# Side-chain swaps in a minibinder against a YybH family protein

The target was a YybH family protein from Bradyrhizobium sp. dw_78.

Target sequence, possibly one domain of the protein: MPKAYKITDPSQTNATFAKIFNEGRNVDAWVSLYEPDAVLFDGPNPVIGHEAIRKSLAGLTNVPGAIETKVNFVGVNGDIALVRADYRFRHEGKITLTGSAIEVARRQPDGNWLFIIDHATGASVPSAWEAESGKA

Starting binder sequence: SPRTKRDENLDVMLRLAIRLLERAMRIYEERIAAADPGDRARYELKYRLARQARDHFRALLRAQQ

Structure prediction before any mutation:
Amino acid sequence: MPKAYKITDPSQTNATFAKIFNEGRNVDAWVSLYEPDAVLFDGPNPVIGHEAIRKSLAGLTNVPGAIETKVNFVGVNGDIALVRADYRFRHEGKITLTGSAIEVARRQPDGNWLFIIDHATGASVPSAWEAESGKA
Amino acid sequence: SPRTKRDENLDVMLRLAIRLLERAMRIYEERIAAADPGDRARYELKYRLARQARDHFRALLRAQQ
């Protein structure tokens, strides 16, 4: 049975995604972070709904290493949150990819926060990683 | 059409995402203009990704209206 993940604070959306990656890359656990009609952008075309999102996320199961994340912006207005986070993949001591996500989440009646829009290729200037090194 | 408070909250956040991405695009334009050739391609990619993201959020905002 997949491990249950619940997001009670919208600042934890990207970190929870990364935790799932780092702990076993369970695709059903990832899909559970999204509303049934959510939109994922990880390229030029939207990926809409759980089944399409599942297929898209399955490609991440083979990416080696771990994801590190830092949240650099959280805005909350009612039951909607905008979250900006910077992520990077690390494999065998080396950074292999960096990126920025812009996510929109909605608070559910049970207090859980779910993605309604997950845009995995946004931008941060400066990124959290740029602040560490002085270069992004 | 009638709008709920949830629709207004989402509109605010979509507009904020667009503004953040437009700021990023302006900064990358400046970095491209100032870059040594070795860095220019990296900044150009970041600019294109920010522009694509901005356009995606603009489309979502138009769909709300």
């Amino acid at each position: 049975m997949p491990k249950a993940y619940k997001i009670t604070d919208p600042s934890q959306t990207n970190a929870t995604f990364a935790k799932i990656f780092n702990e076993g890359r369970n695709v059903d656990a990832w899909v559970s972070l999204y509303e049934p009609d959510a939109v994922l952008f990880d390229g030029p075309n939207p990926v809409i709904g759980h089944e399409a999102i599942r297929k898209s996320l399955a490609g991440l199961t083979n990416v080696p290493g771990a994801i590190e994340t830092k949240v650099n912006f959280v805005g909350v207005n009612g039951d909607i949150a905008l979250v900006r986070a910077d992520y990077r993949f690390r494999h065998e001591g080396k950074i292999t990819l960096t990126g920025s996500a812009i996510e929109v989440a909605r608070r559910q009646p049970d207090g859980n926060w779910l993605f309604i829009i997950d845009h995995a290729t946004g931008a941060s200037v400066p990124s959290a990683w740029e602040a560490e090194s002085g270069k992004a | 059409s009638p709008r709920t408070k949830r629709d207004e909250n989402l509109d605010v956040m979509l507009r904020l995402a667009i503004r953040l991405l437009e700021r990023a695009m302006r900064i990358y334009e400046e970095r491209i203009a100032a870059a040594d050739p070795g860095d220019r391609a990296r900044y150009e990619l970041k600019y294109r990704l920010a522009r694509q993201a901005r356009d995606h959020f603009r489309a979502l905002l138009r769909a709300q209206q």

All structures and binding changes came from a model's predictions for each variant, not from measurement.

Trial 1. With the binder swaps Asn9His and Arg31Phe, the predicted interface was far worse than that of the starting sequence, which remained the working design. In helix 1, Asn9 had rested against target Asn77 and Ile80, and Arg31 had formed a salt bridge with target Glu130. Phenylalanine cannot form that bridge, but the variant could not be placed reliably, and neither swap could be blamed alone.

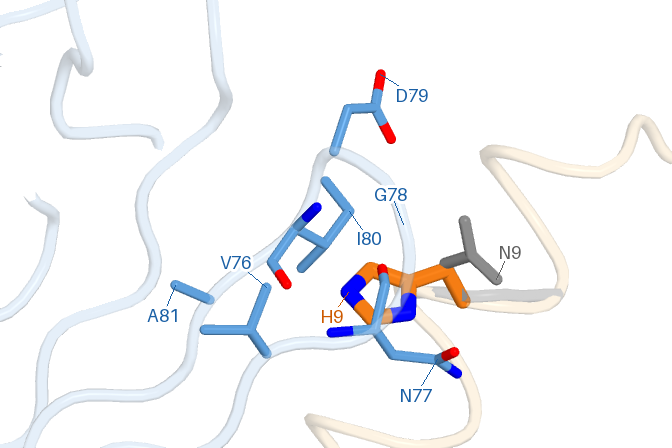
Asn9His overlaid on the earlier pose near target Asn77 and Ile80, with the old side chain gray, the new one orange and target residues blue. Each close-up shows one of several predicted models, with close polar atoms joined by dashes; the text counts only contacts that most of the models share.

Trial 2. Gln52His was predicted to be highly detrimental to binding and was dropped. Gln52, in helix 2, had only grazed target Gly43, Pro44 and Thr121. Histidine settled against target Phe41 and Pro44, while binder His56 lost its contacts with Pro44 and binder Leu60 left Phe41. The new ring may have competed with its neighbors for this surface.

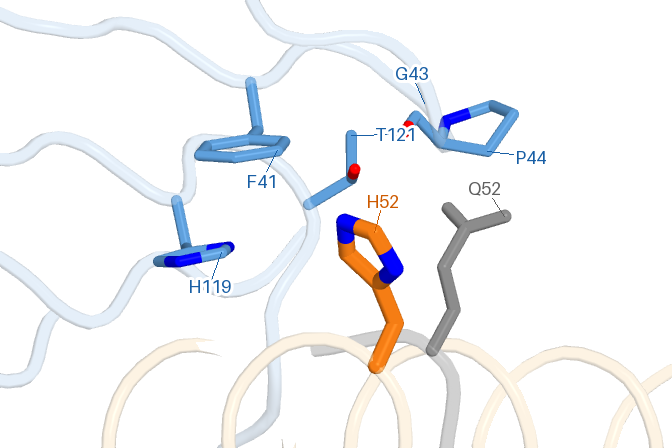
Gln52His beside target Phe41, Pro44 and His119.

Trial 3. The binder bearing His56Asn was predicted to engage the target more tightly and became the working design. Like histidine, asparagine at this helix 2 site touched target Phe41 and His119 and hydrogen-bonded to His119 and the Pro44 backbone, although it no longer packed against the proline. The smaller amide perhaps supplied the same polar contacts with less crowding.

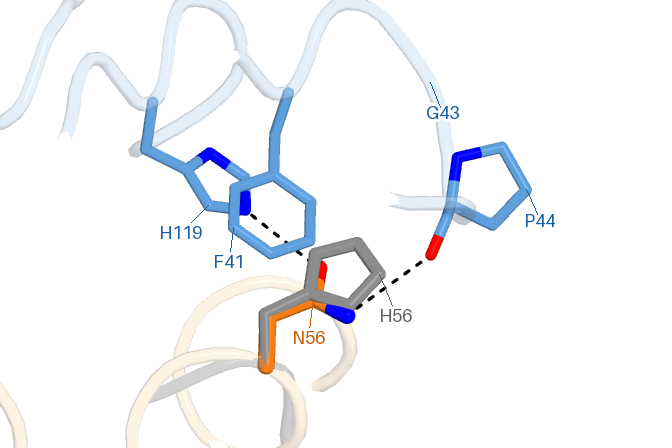
His56Asn among target Phe41, Pro44 and His119.

Trial 4. The binder bearing Gln52Ile and Ala53Met greatly underperformed the working design in the prediction and was discarded. Gln52 had lain against target Pro44, and Ala53 against target His119. Methionine may have been too long for the space alanine filled, but no dependable pose emerged and the two effects could not be separated.

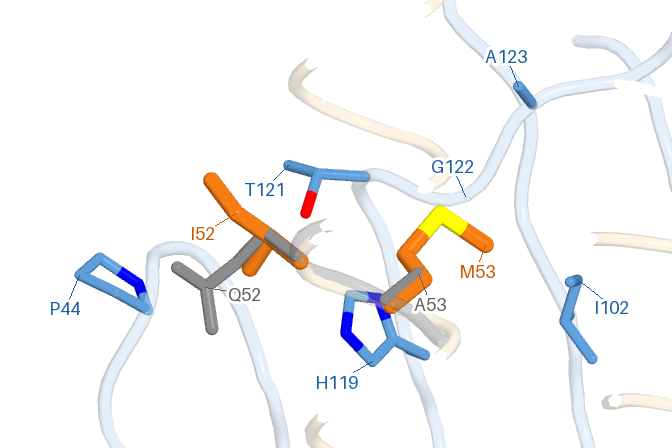
Gln52Ile and Ala53Met overlaid on the earlier pose near target Pro44 and His119.

Trial 5. When Tyr28Lys and Gln52Tyr were made, predicted affinity fell, and neither was kept. Lys28, in helix 1, retained the hydrogen bond to the target Ser124 backbone but lost tyrosine's packing with target Val125. Tyr52 reached target His119 and bonded to the Gly43 backbone, while binder Asn56 lost its bond to target Pro44. Either swap could have been responsible.

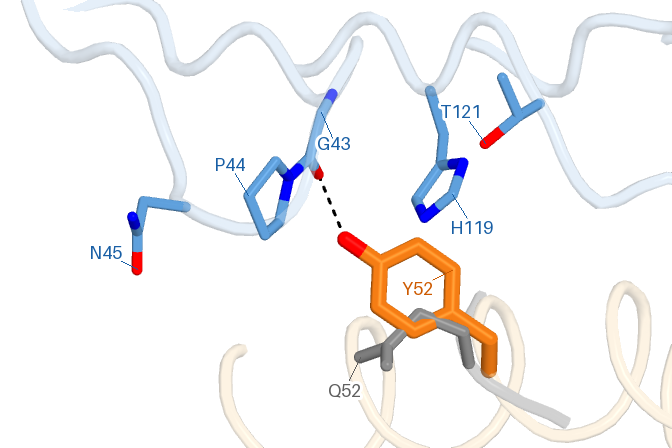
Gln52Tyr beside target Gly43, Pro44 and His119.

Trial 6. With Asn9His alone, the predicted interface was about equal to that of the working design, which stayed unchanged. Histidine kept the packing with target Asn77 and Ile80, added Gly78 and lost a hydrogen bond to Asp79. This tolerance cast suspicion on Arg31Phe in trial 1, although the binder had since acquired Asn56.

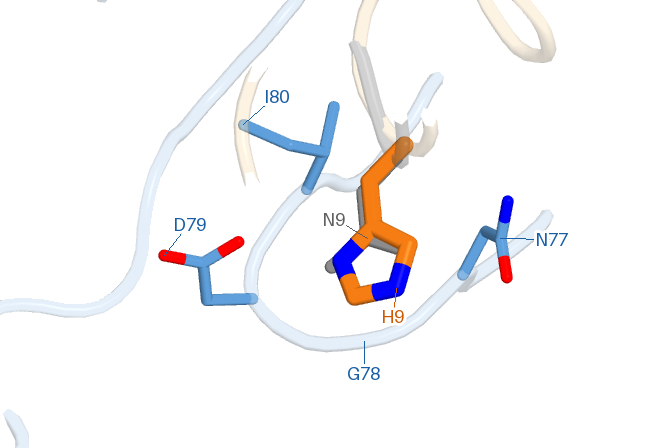
Asn9His beside target Asn77, Gly78, Asp79 and Ile80.

Trial 7. Tyr28Trp was predicted to be neutral for binding and was not adopted. Tryptophan still covered target Val125 but lacked tyrosine's hydrogen bond to the target Ser124 backbone. An unfavorable approach between binder Arg42 and target Lys135, both positive, also disappeared. The bond was apparently either dispensable or compensated for.

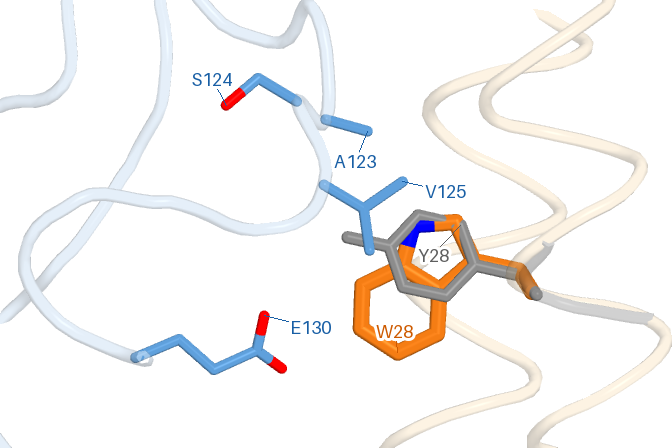
Tyr28Trp near target Ser124 and Val125.

Trial 8. The binder bearing Arg6Ser and Leu21Gln, both in helix 1, was predicted to hold the target more tightly and became the working design. Ser6 replaced arginine's packing and salt bridge with target Asp79 by hydrogen bonds to both Asp79 and target Arg106. Gln21 kept leucine's contact with target Ile102 and added a bond to the Ala123 backbone. Binder Asn56 lost its bond to target Pro44. Uncharged polar groups, able to donate and accept hydrogen bonds, plausibly suited these sites, but neither swap was tested alone.

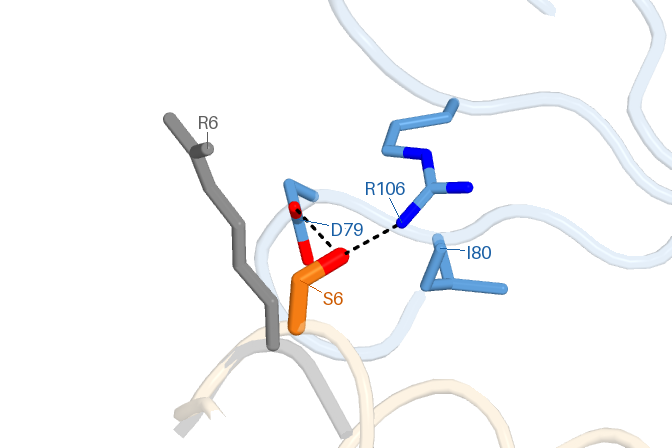
Arg6Ser beside target Asp79, Ile80 and Arg106.

Trial 9. The binder bearing Tyr28Asp and Lys46Thr performed like the working design in the prediction and was set aside. Asp28 lost the bond to target Ser124 but still touched target Val125, as binder Ala24 and Arg31 now did, perhaps compensating for the missing ring. Position 46, in helix 2, only skimmed the target with either side chain.

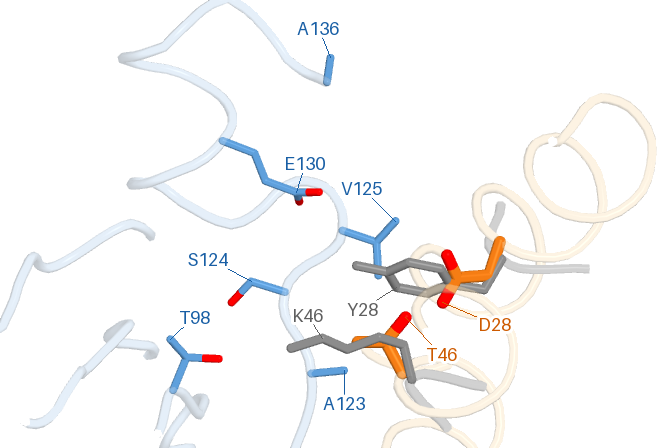
Tyr28Asp and Lys46Thr near target Ala123, Ser124 and Val125.

Trial 10. When Tyr28Trp was made in the updated working design, predicted affinity was preserved, and tyrosine stayed. Tryptophan kept the contact with target Val125 and bonded to the backbone of target Ala123 instead of Ser124. Binder Gln21 lost its own bond to that alanine, so the interactions seemed to be redistributed without net gain.

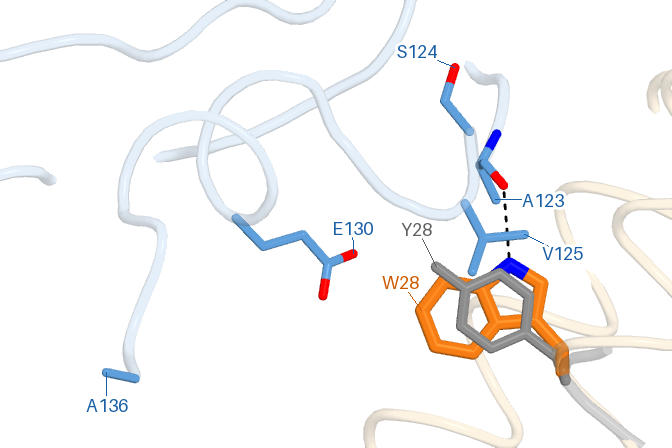
Tyr28Trp near target Ala123, Ser124 and Val125.

Trial 11. With Met13Ile and Arg23Glu, the computed interface roughly matched that of the working design, and neither helix 1 swap was retained. Ile13 kept methionine's contacts with target Asn77, Ile80 and Leu82 and exchanged Gly75 for Val104, suggesting that another hydrophobic shape could serve. Glu23 gave up arginine's hydrogen bond to the target Val125 backbone and found no lasting partner.

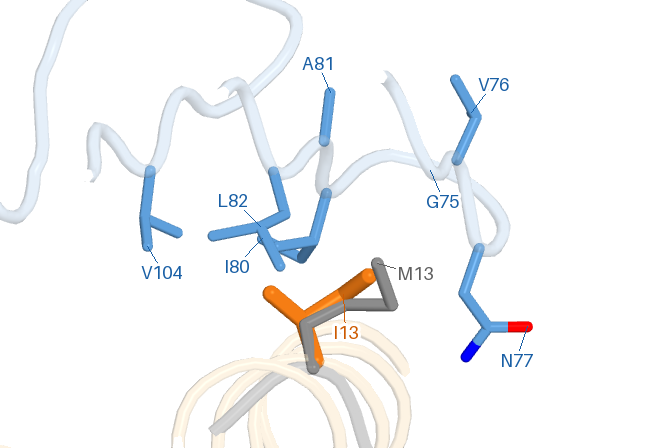
Met13Ile among target Asn77, Ile80, Leu82 and Val104.

Trial 12. Arg42Glu and Lys46Leu together were predicted to be neutral for binding and were not carried forward. Both original helix 2 residues had only brushed the target. Glu42 made no stable contact, while Leu46 leaned on target Ala123. These sites were probably too peripheral for their charge to matter much.

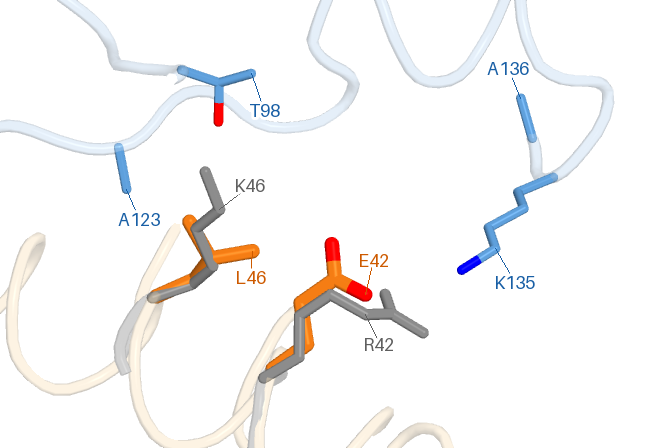
Arg42Glu and Lys46Leu near target Ala123, Lys135 and Ala136.

Trial 13. The binder bearing Asn56Val and Phe57Gln was predicted to engage the target far less tightly than the working design and was rejected. Asn56 had hydrogen-bonded to target His119, and Phe57 had covered target Ile102, Ile117 and His119. The variant's placement was uncertain. Valine cannot make that bond and glutamine offers less nonpolar surface, so both may have contributed.

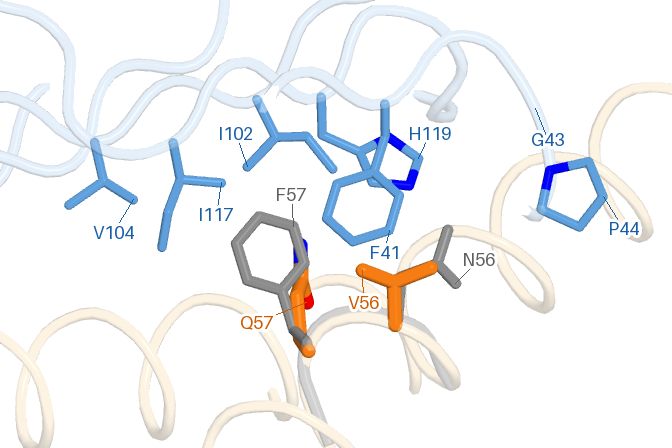
Asn56Val and Phe57Gln overlaid on the earlier pose near target Phe41, Ile102, Ile117 and His119.

Trial 14. The binder bearing Leu16Arg and Leu60Asn fell far short of the working design in the prediction, so both leucines stayed. Leu16 in helix 1 had met target Phe73 and Leu82, and Leu60 in helix 2 had met target Phe41 and Ile117. No reliable complex was found. Burying charged or polar groups against these oily patches was presumably costly, although each swap's share was unknown.

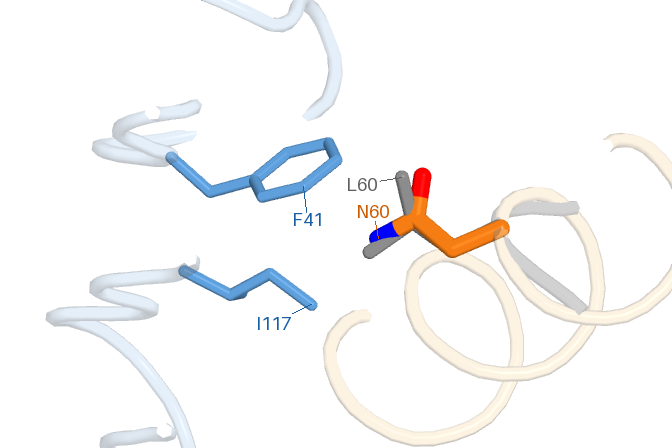
Leu60Asn overlaid on the earlier pose beside target Phe41 and Ile117.

Trial 15. When Ala17Glu and Asp39Glu were made, predicted affinity held about level, and the working design stood. Glu17, in helix 1, kept alanine's contact with target Leu82, reached Ile102 and formed a salt bridge with Arg84. Losses elsewhere may have offset this: binder Leu20, Gln21 and Arg31 lost their interactions with target Phe73, Ile102 and Glu130, respectively. Binder position 39 had no consistent target partner before or after.

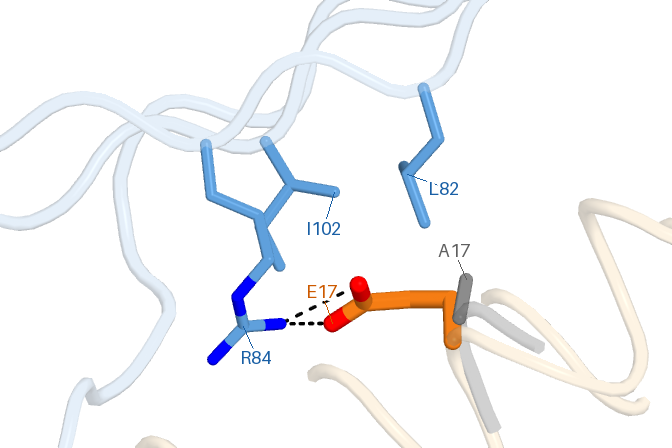
Ala17Glu beside target Leu82, Arg84 and Ile102.

Trial 16. With Gln52Phe, the predicted interface was about as good as that of the working design, and glutamine was kept. Phenylalanine turned glancing contacts into packing against target Pro44, His119 and Thr121, without evident benefit. Ring size alone therefore seemed unlikely to explain trials 2 and 5, although those were made in earlier designs.

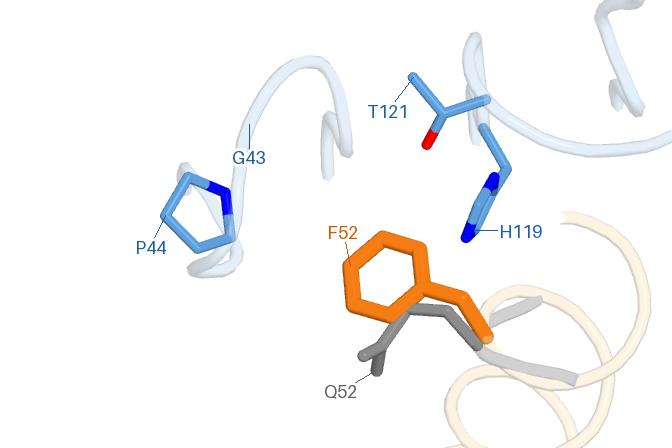
Gln52Phe beside target Pro44, His119 and Thr121.

Trial 17. Ala17Leu was predicted to be severely detrimental to binding and was dropped. Leucine touched target Ile102 as well as Leu82, and new polar contacts appeared elsewhere, but binder Val12 and Met13 lost target Asn77, and Met13 also lost target Gly75. The branched side chain may have shifted helix 1, whereas the tolerated glutamate could bend toward target Arg84.

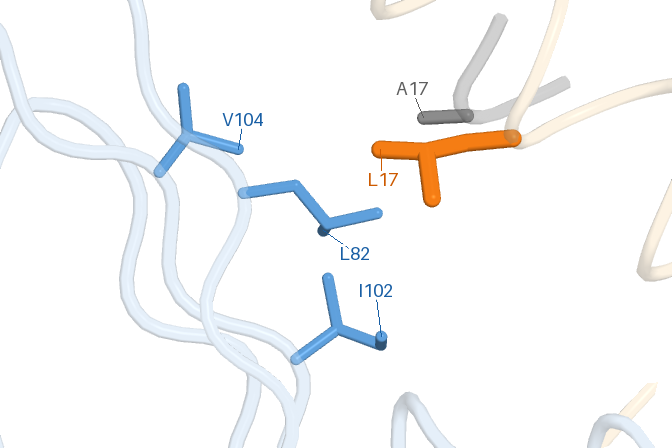
Ala17Leu among target Leu82, Ile102 and Val104.

Trial 18. The binder bearing Tyr28Phe and Phe57His was predicted to bind far more weakly than the working design and was discarded. It yielded no trustworthy pose. Phe28 lacked a hydroxyl for bonding to target Ser124, and His57 put a smaller, more polar ring where phenylalanine had covered target Ile102 and Ile117. Given the tolerance at binder position 28 and the result of trial 13, losing Phe57 was the likelier cause, though it was never isolated.

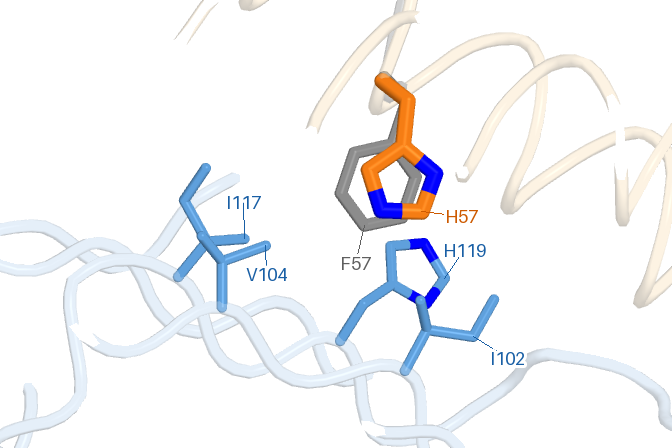
Phe57His overlaid on the earlier pose near target Ile102, Ile117 and His119.

The best design carried Arg6Ser, Leu21Gln and His56Asn. Its interface was modelled with confidence, and its predicted binding was far better than that of the start.

Final binder sequence: SPRTKSDENLDVMLRLAIRLQERAMRIYEERIAAADPGDRARYELKYRLARQARDNFRALLRAQQ

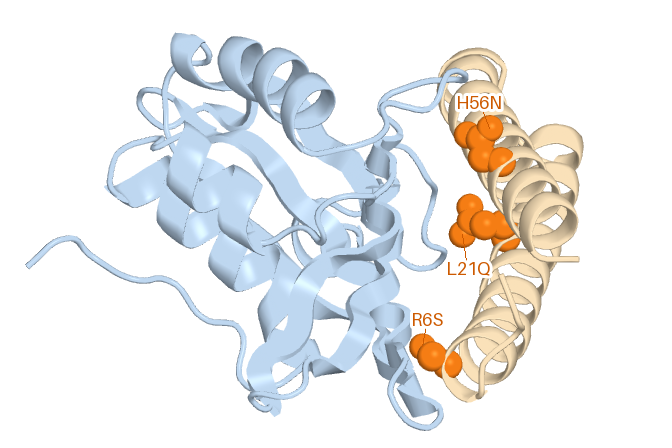
The final complex, with the target pale blue, the binder pale orange and the side chains changed from the start as orange spheres.

The predictions favored a hydrophobic core spanning both binder helices. Leu10, Met13, Leu16 and Leu20 covered the target strands around Phe73, Ile80 and Leu82, while Phe57 and Leu60 covered target Phe41, Ile102 and Ile117. Around this core they favored uncharged hydrogen-bonding groups: Asn56 against target His119 and, as a pair, Ser6 near target Asp79 and Arg106 with Gln21 near target Ala123.

Binder positions 9, 23, 28, 39, 42 and 46 accepted some changes without predicted gain, and no replacement improved on Gln52. The predictions argued most directly against leucine at binder position 17 and, in the starting design, histidine at 52. On the weaker evidence of paired swaps, they also favored keeping Arg31 and a small residue at 53, and avoiding polar or charged side chains at 16, 57 and 60.